# Designing an antibody against a Marinifilaceae DNA-binding protein

Target, a Marinifilaceae DNA-binding protein (possibly one domain): MSLELQEEFVQVRRVDLSALISEFRELKEKIEANTLDYQLDQLCGTSRMVSSPVVCKILGWSRSTFNRRLVDEFNPIPMTKDGRDWVMSREVFTKYYNETYNPQN

Starting antibody Fv, each chain numbered sequentially: VH: QVQLVQSGAEVKKPGSSVKVSCKASGDIFNNNRFSWVRQAPGQGLEWMGGIFPIYDVTNYAPKFQDTVTITADKSTNTVYMEMRSLRSEDTAVYYCASRLYNPDDEDKYAPWGQGTLVTVSS VL: QSALTQPASVSGSPGQSITISCTGTSSDESLDSPVSWYQQHPGKAPKLMIFDDDKRASGVSNRFSGSKSGNTASLTISGLQVEDEADYYCSSVDISKFVRVFGGGTKLTVL

All structures and binding outcomes here are computed, not measured.

## Valine in place of light-chain Ile95

True or false: this candidate is predicted to bind less tightly than the reference, the best design so far?

Prediction: False; binding is roughly equal. In CDR-L3, isoleucine rests against target Asn67, while the shorter valine only grazes Leu70, Val71, Lys81 and Trp86. Isoleucine stays.

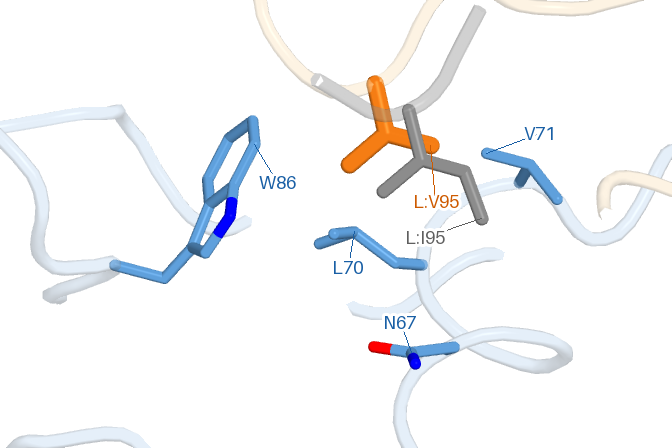
Valine (orange) in place of light-chain Ile95 (gray), with target Asn67, Leu70, Val71 and Trp86 (blue). Each close-up shows one of several predicted models, with close polar atoms joined by dashes; the text counts only contacts that most of the models share.

## Asparagine in place of heavy-chain Arg99

Does this CDR-H3 mutation hurt or help binding?

Prediction: It helps, and becomes the reference. Arginine's salt bridge with target Glu73 gives way to hydrogen bonds with that residue, including its backbone. Packing against Glu73 and Phe74 persists, and light-chain Phe98 gains contact with target Leu70. A compact, neutral side chain may fit more easily here.

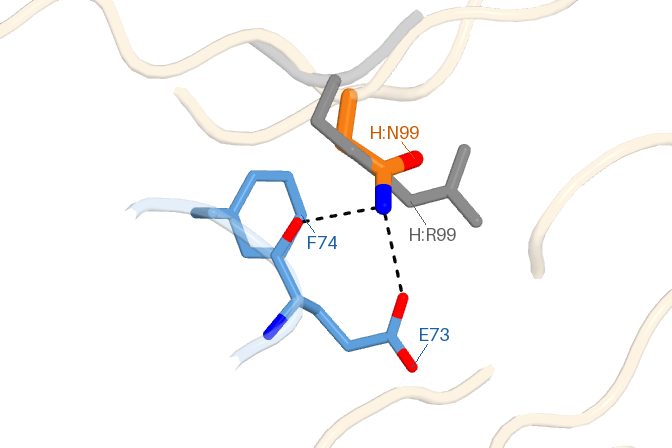
Asparagine in place of heavy-chain Arg99, with target Glu73 and Phe74.

## Alanine in place of heavy-chain Tyr55

Imagine only this CDR-H2 mutation. How would affinity compare?

Prediction: It is comparable, and tyrosine stays. The ring lies against target Pro78, Val92, Lys95 and Tyr96; alanine reaches only Pro78. The pose shifts, sacrificing other contacts, but heavy-chain Arg33 gains a hydrogen bond to target Leu70's backbone and light-chain Leu48 meets target Phe74, perhaps compensating.

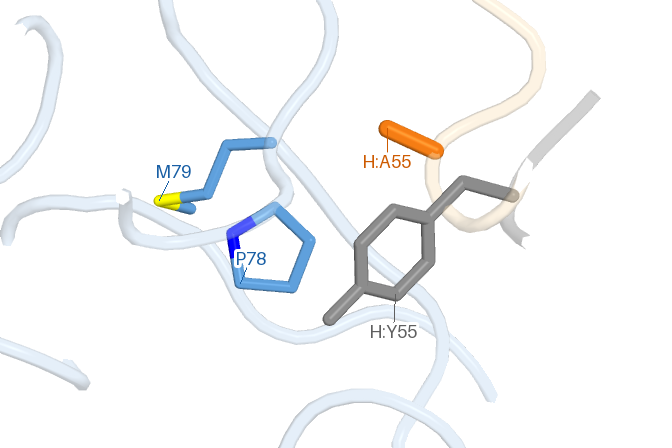
Alanine in place of heavy-chain Tyr55, with target Pro78 and Met79.

## Arginine in place of heavy-chain Tyr55

How would this change engagement with the target?

Prediction: It weakens engagement, so tyrosine stays. The antibody adopts a different pose, with arginine hydrogen-bonding to target Asn75 and touching Glu99. The largely nonpolar patch that tyrosine covers probably suits a charged group poorly.

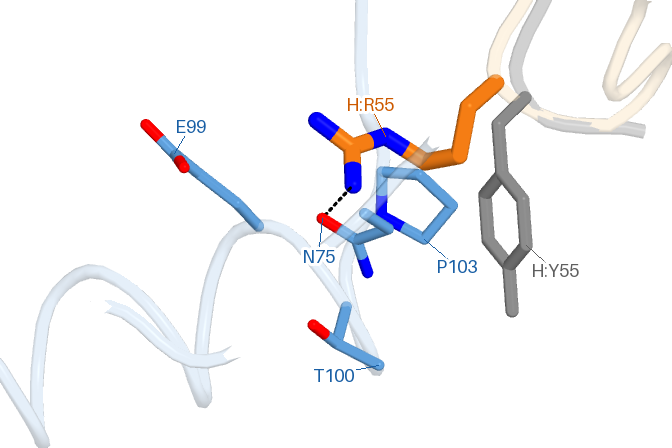
Arginine in place of heavy-chain Tyr55, with target Asn75 and Glu99.

## Serine in place of heavy-chain Lys108

Does binding get worse or better?

Prediction: Worse, most likely, and lysine stays. This CDR-H3 lysine leans on target Phe74. Serine may be too short to do so, though the candidate's pose is too uncertain to tell.

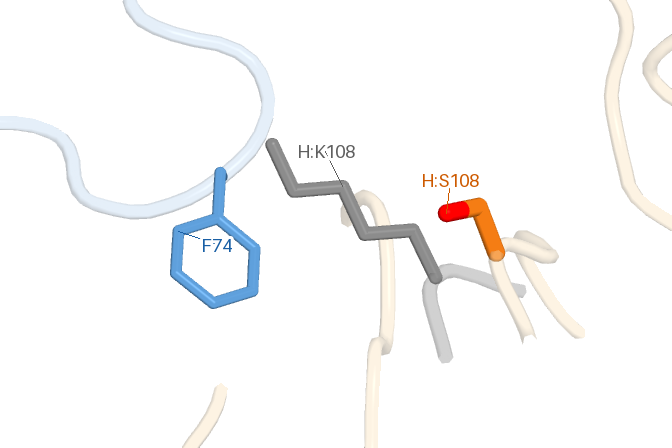
Serine in place of heavy-chain Lys108, with target Phe74.

## Glycine in place of heavy-chain Asn99

True or false: this candidate is expected to bind less tightly?

Prediction: False; binding is about equal, and asparagine stays. Glycine gives up the hydrogen bonds to target Glu73 and scarcely reaches it or Phe74. Heavy-chain Asn32 may compensate by bonding to Glu73's backbone and contacting Phe74.

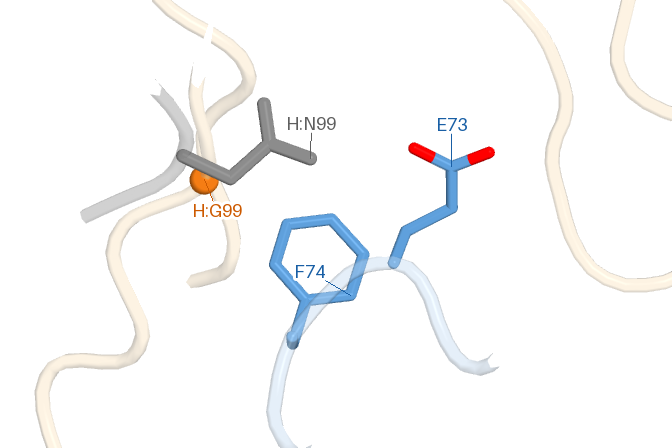
Glycine in place of heavy-chain Asn99, with target Glu73 and Phe74.

## Histidine in place of heavy-chain Tyr55

Does this ring hurt or help binding?

Prediction: It hurts, so tyrosine remains. No reliable pose emerges, but the smaller, more polar ring may be a poor match for target Pro78, Val92 and Tyr96.

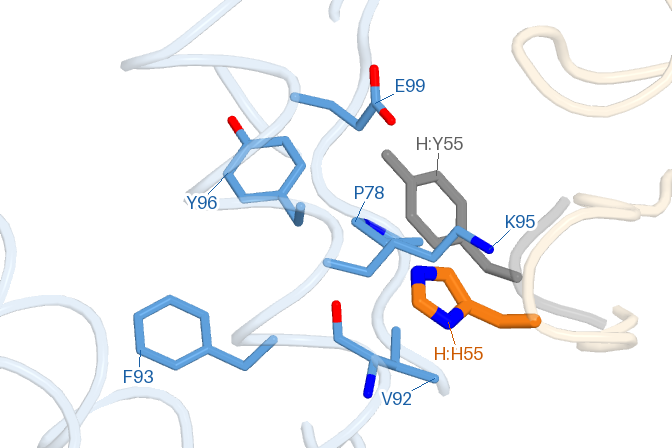
Histidine in place of heavy-chain Tyr55, overlaid on the earlier pose, with target Pro78, Val92, Lys95 and Tyr96.

## Leucine in place of heavy-chain Phe52, arginine in place of heavy-chain Lys108

Imagine both mutations together. How would affinity compare?

Prediction: It is higher, and both enter the reference. In CDR-H2, leucine covers target Pro76 and Pro78, as phenylalanine does. Arginine keeps lysine's contact with target Phe74, and its flat, charged tip may suit that ring. The contact partners are unchanged, and neither mutation can be credited alone.

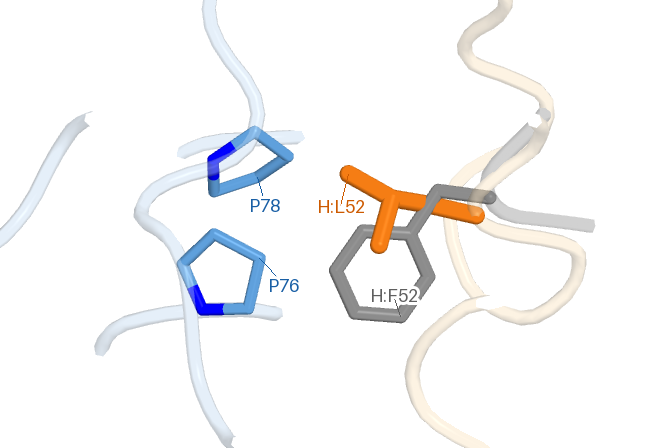
Leucine in place of heavy-chain Phe52, with target Pro76 and Pro78.

## Glycine in place of heavy-chain Asn99, with Leu52 and Arg108 present

How would glycine change engagement now?

Prediction: It weakens engagement greatly, so asparagine stays. Asparagine packs against target Glu73 and Phe74, whereas glycine makes no lasting contact. Heavy-chain Tyr101 also loses Phe74, and light-chain Ser36 loses its hydrogen bond to Glu73. Tolerance for glycine apparently depends on the surrounding residues.

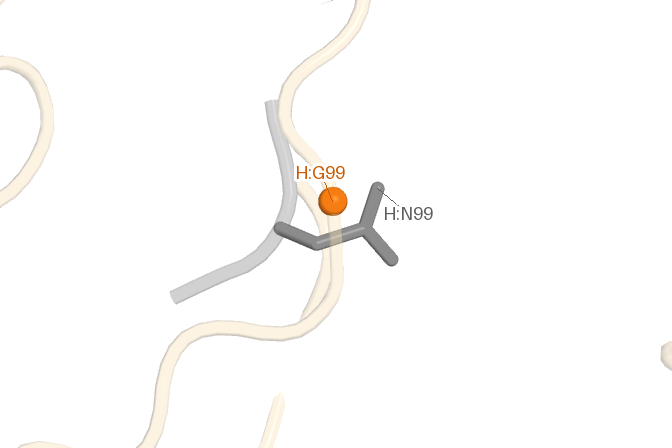
Glycine in place of heavy-chain Asn99, with no target residue near enough to draw.

## Lysine in place of heavy-chain Tyr55

Does binding get worse or better?

Prediction: Much worse, most likely, and tyrosine stays. The pose is uncertain, but lysine would bring positive charge to a mostly nonpolar patch that already includes target Lys95.

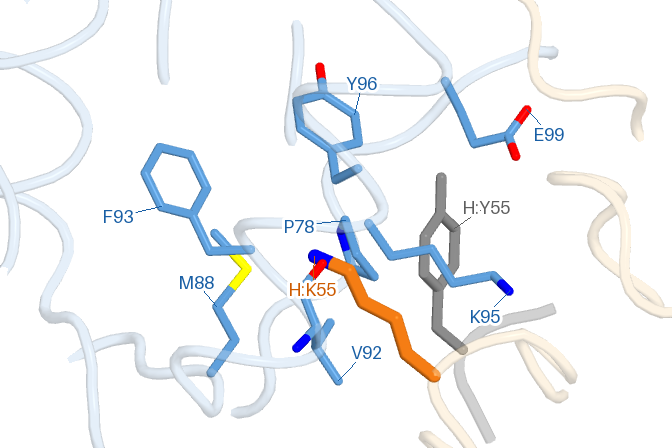
Lysine in place of heavy-chain Tyr55, overlaid on the earlier pose, with target Pro78, Val92, Lys95 and Tyr96.

## Threonine in place of heavy-chain Val57, tyrosine in place of heavy-chain Arg108

True or false: this pair is predicted to loosen binding?

Prediction: True, by a large margin; neither is kept. Threonine adds a hydroxyl where CDR-H2 valine meets target Pro78, and tyrosine removes the positive charge beside target Phe74. Either could be responsible, and no dependable pose emerges.

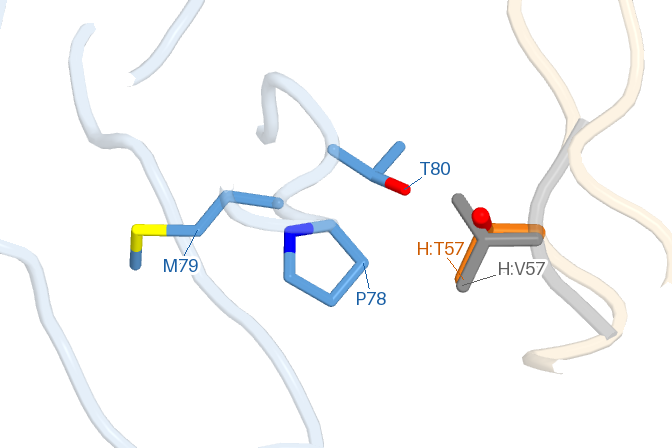
Threonine in place of heavy-chain Val57, with target Pro78, Met79 and Thr80.

## Isoleucine in place of heavy-chain Leu100

Does this CDR-H3 mutation hurt or help binding?

Prediction: It helps, and joins the reference. Both side chains merely brush target Phe74, but heavy-chain Val57 gains contact with target Val92. The benefit may be indirect, perhaps through loop shape.

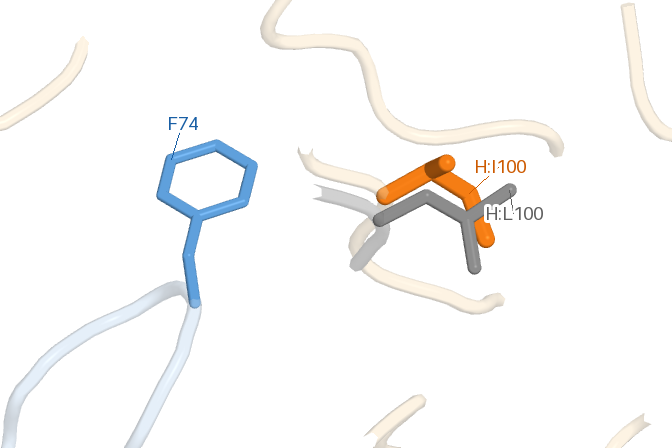
Isoleucine in place of heavy-chain Leu100, with target Phe74.

## Glutamate in place of heavy-chain Asn99

Imagine only this mutation. How would affinity compare?

Prediction: It is far lower, so asparagine stays. Glutamate puts negative charge beside target Glu73, where neutral asparagine packs, and probably repels it. Heavy-chain Val57 also loses target Val92, and light-chain Phe51 loses target Phe74.

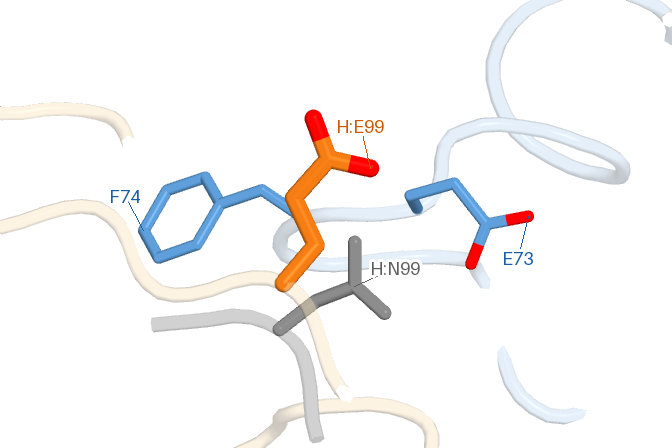
Glutamate in place of heavy-chain Asn99, with target Glu73 and Phe74.

## Tryptophan in place of heavy-chain Tyr109

How would this CDR-H3 mutation change engagement?

Prediction: It weakens engagement sharply, and tyrosine stays. Tyrosine only skims target Phe74, and tryptophan yields no trustworthy pose, so contacts do not explain the loss.

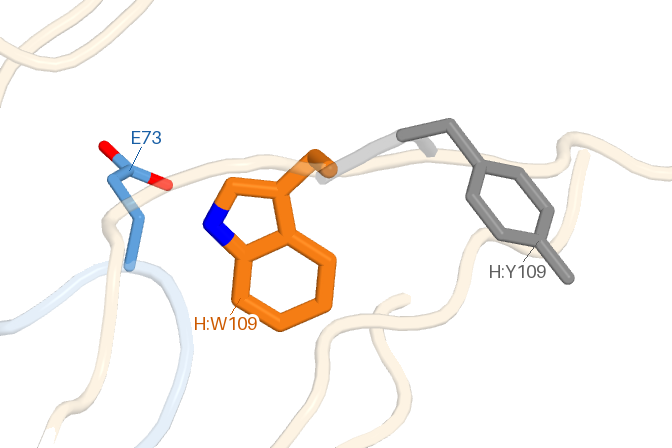
Tryptophan in place of heavy-chain Tyr109, overlaid on the earlier pose, with target Glu73.

## Phenylalanine in place of heavy-chain Tyr101, lysine in place of heavy-chain Tyr109

Does binding get worse or better with this CDR-H3 pair?

Prediction: Worse, most likely, so both tyrosines stay. Position 101 still lies against target Phe74, and position 109 still hardly reaches it. The contacts reveal neither the cause nor which mutation matters.

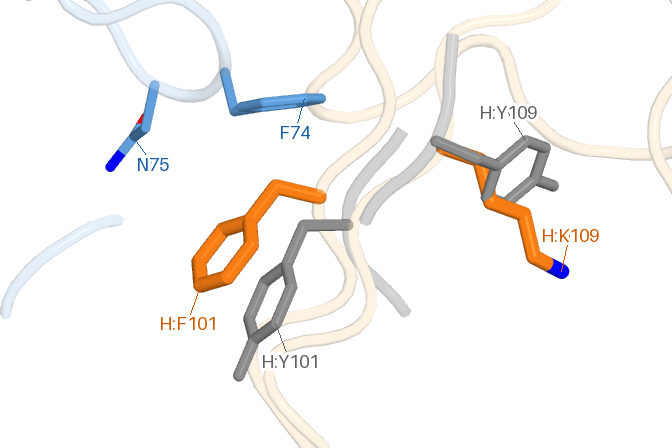
Phenylalanine in place of heavy-chain Tyr101 and lysine in place of heavy-chain Tyr109, with target Phe74 and Asn75.

## Leucine in place of heavy-chain Ile54

True or false: this CDR-H2 candidate is expected to bind less tightly?

Prediction: False; it binds more tightly and becomes the reference. Leucine retains the packing and backbone hydrogen bond with target Lys95 but loses Glu99, while light-chain Ile95 loses target Asn67. These changes leave the gain unexplained.

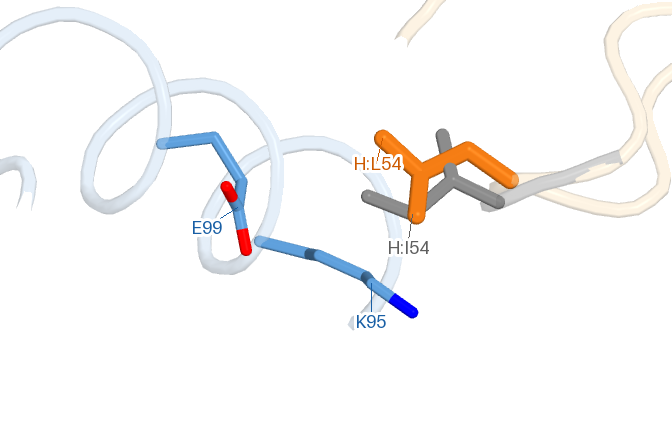
Leucine in place of heavy-chain Ile54, with target Lys95 and Glu99.

## The resulting design

The best design carries heavy-chain Leu52, Leu54, Asn99, Ile100 and Arg108. It is predicted to bind far better than the start, with moderate confidence in its modelled interface.

Final sequence: VH: QVQLVQSGAEVKKPGSSVKVSCKASGDIFNNNRFSWVRQAPGQGLEWMGGILPLYDVTNYAPKFQDTVTITADKSTNTVYMEMRSLRSEDTAVYYCASNIYNPDDEDRYAPWGQGTLVTVSS VL: QSALTQPASVSGSPGQSITISCTGTSSDESLDSPVSWYQQHPGKAPKLMIFDDDKRASGVSNRFSGSKSGNTASLTISGLQVEDEADYYCSSVDISKFVRVFGGGTKLTVL

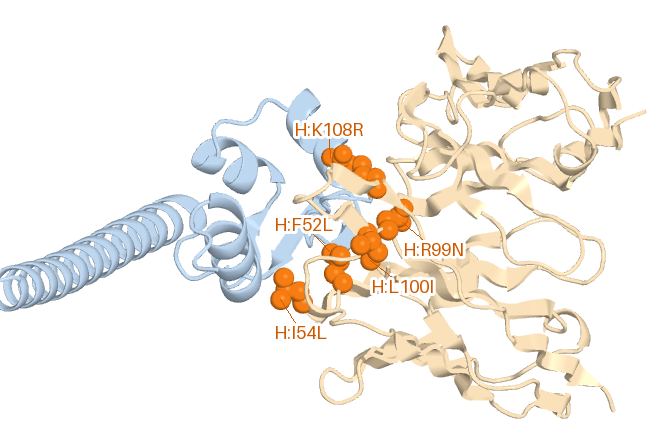
The final complex, with the target pale blue, the antibody pale orange and mutated side chains as orange spheres.

## What this target wants

The predictions favor surrounding target Phe74 with heavy-chain Asn99, Tyr101 and Arg108, plus light-chain framework Phe51. Heavy-chain position 99 suits a compact, neutral polar residue, and position 108 a long, positive one. Heavy-chain Arg33 and light-chain Arg100 supply salt bridges to target Glu73.

They also favor nonpolar CDR-H2 packing: heavy-chain Leu52 on target Pro76 and Pro78, Leu54 on Lys95, and Tyr55 and Val57 on Pro78 and Val92. Nonpolar light-chain residues cover target Leu70, Val71 and Trp86.

In the heavy chain, the predictions prefer isoleucine to leucine at 100, and argue against glutamate at 99, arginine, lysine or histidine at 55, serine at 108 and tryptophan at 109. Glycine at 99 is risky: tolerated in one background, it is very costly in another.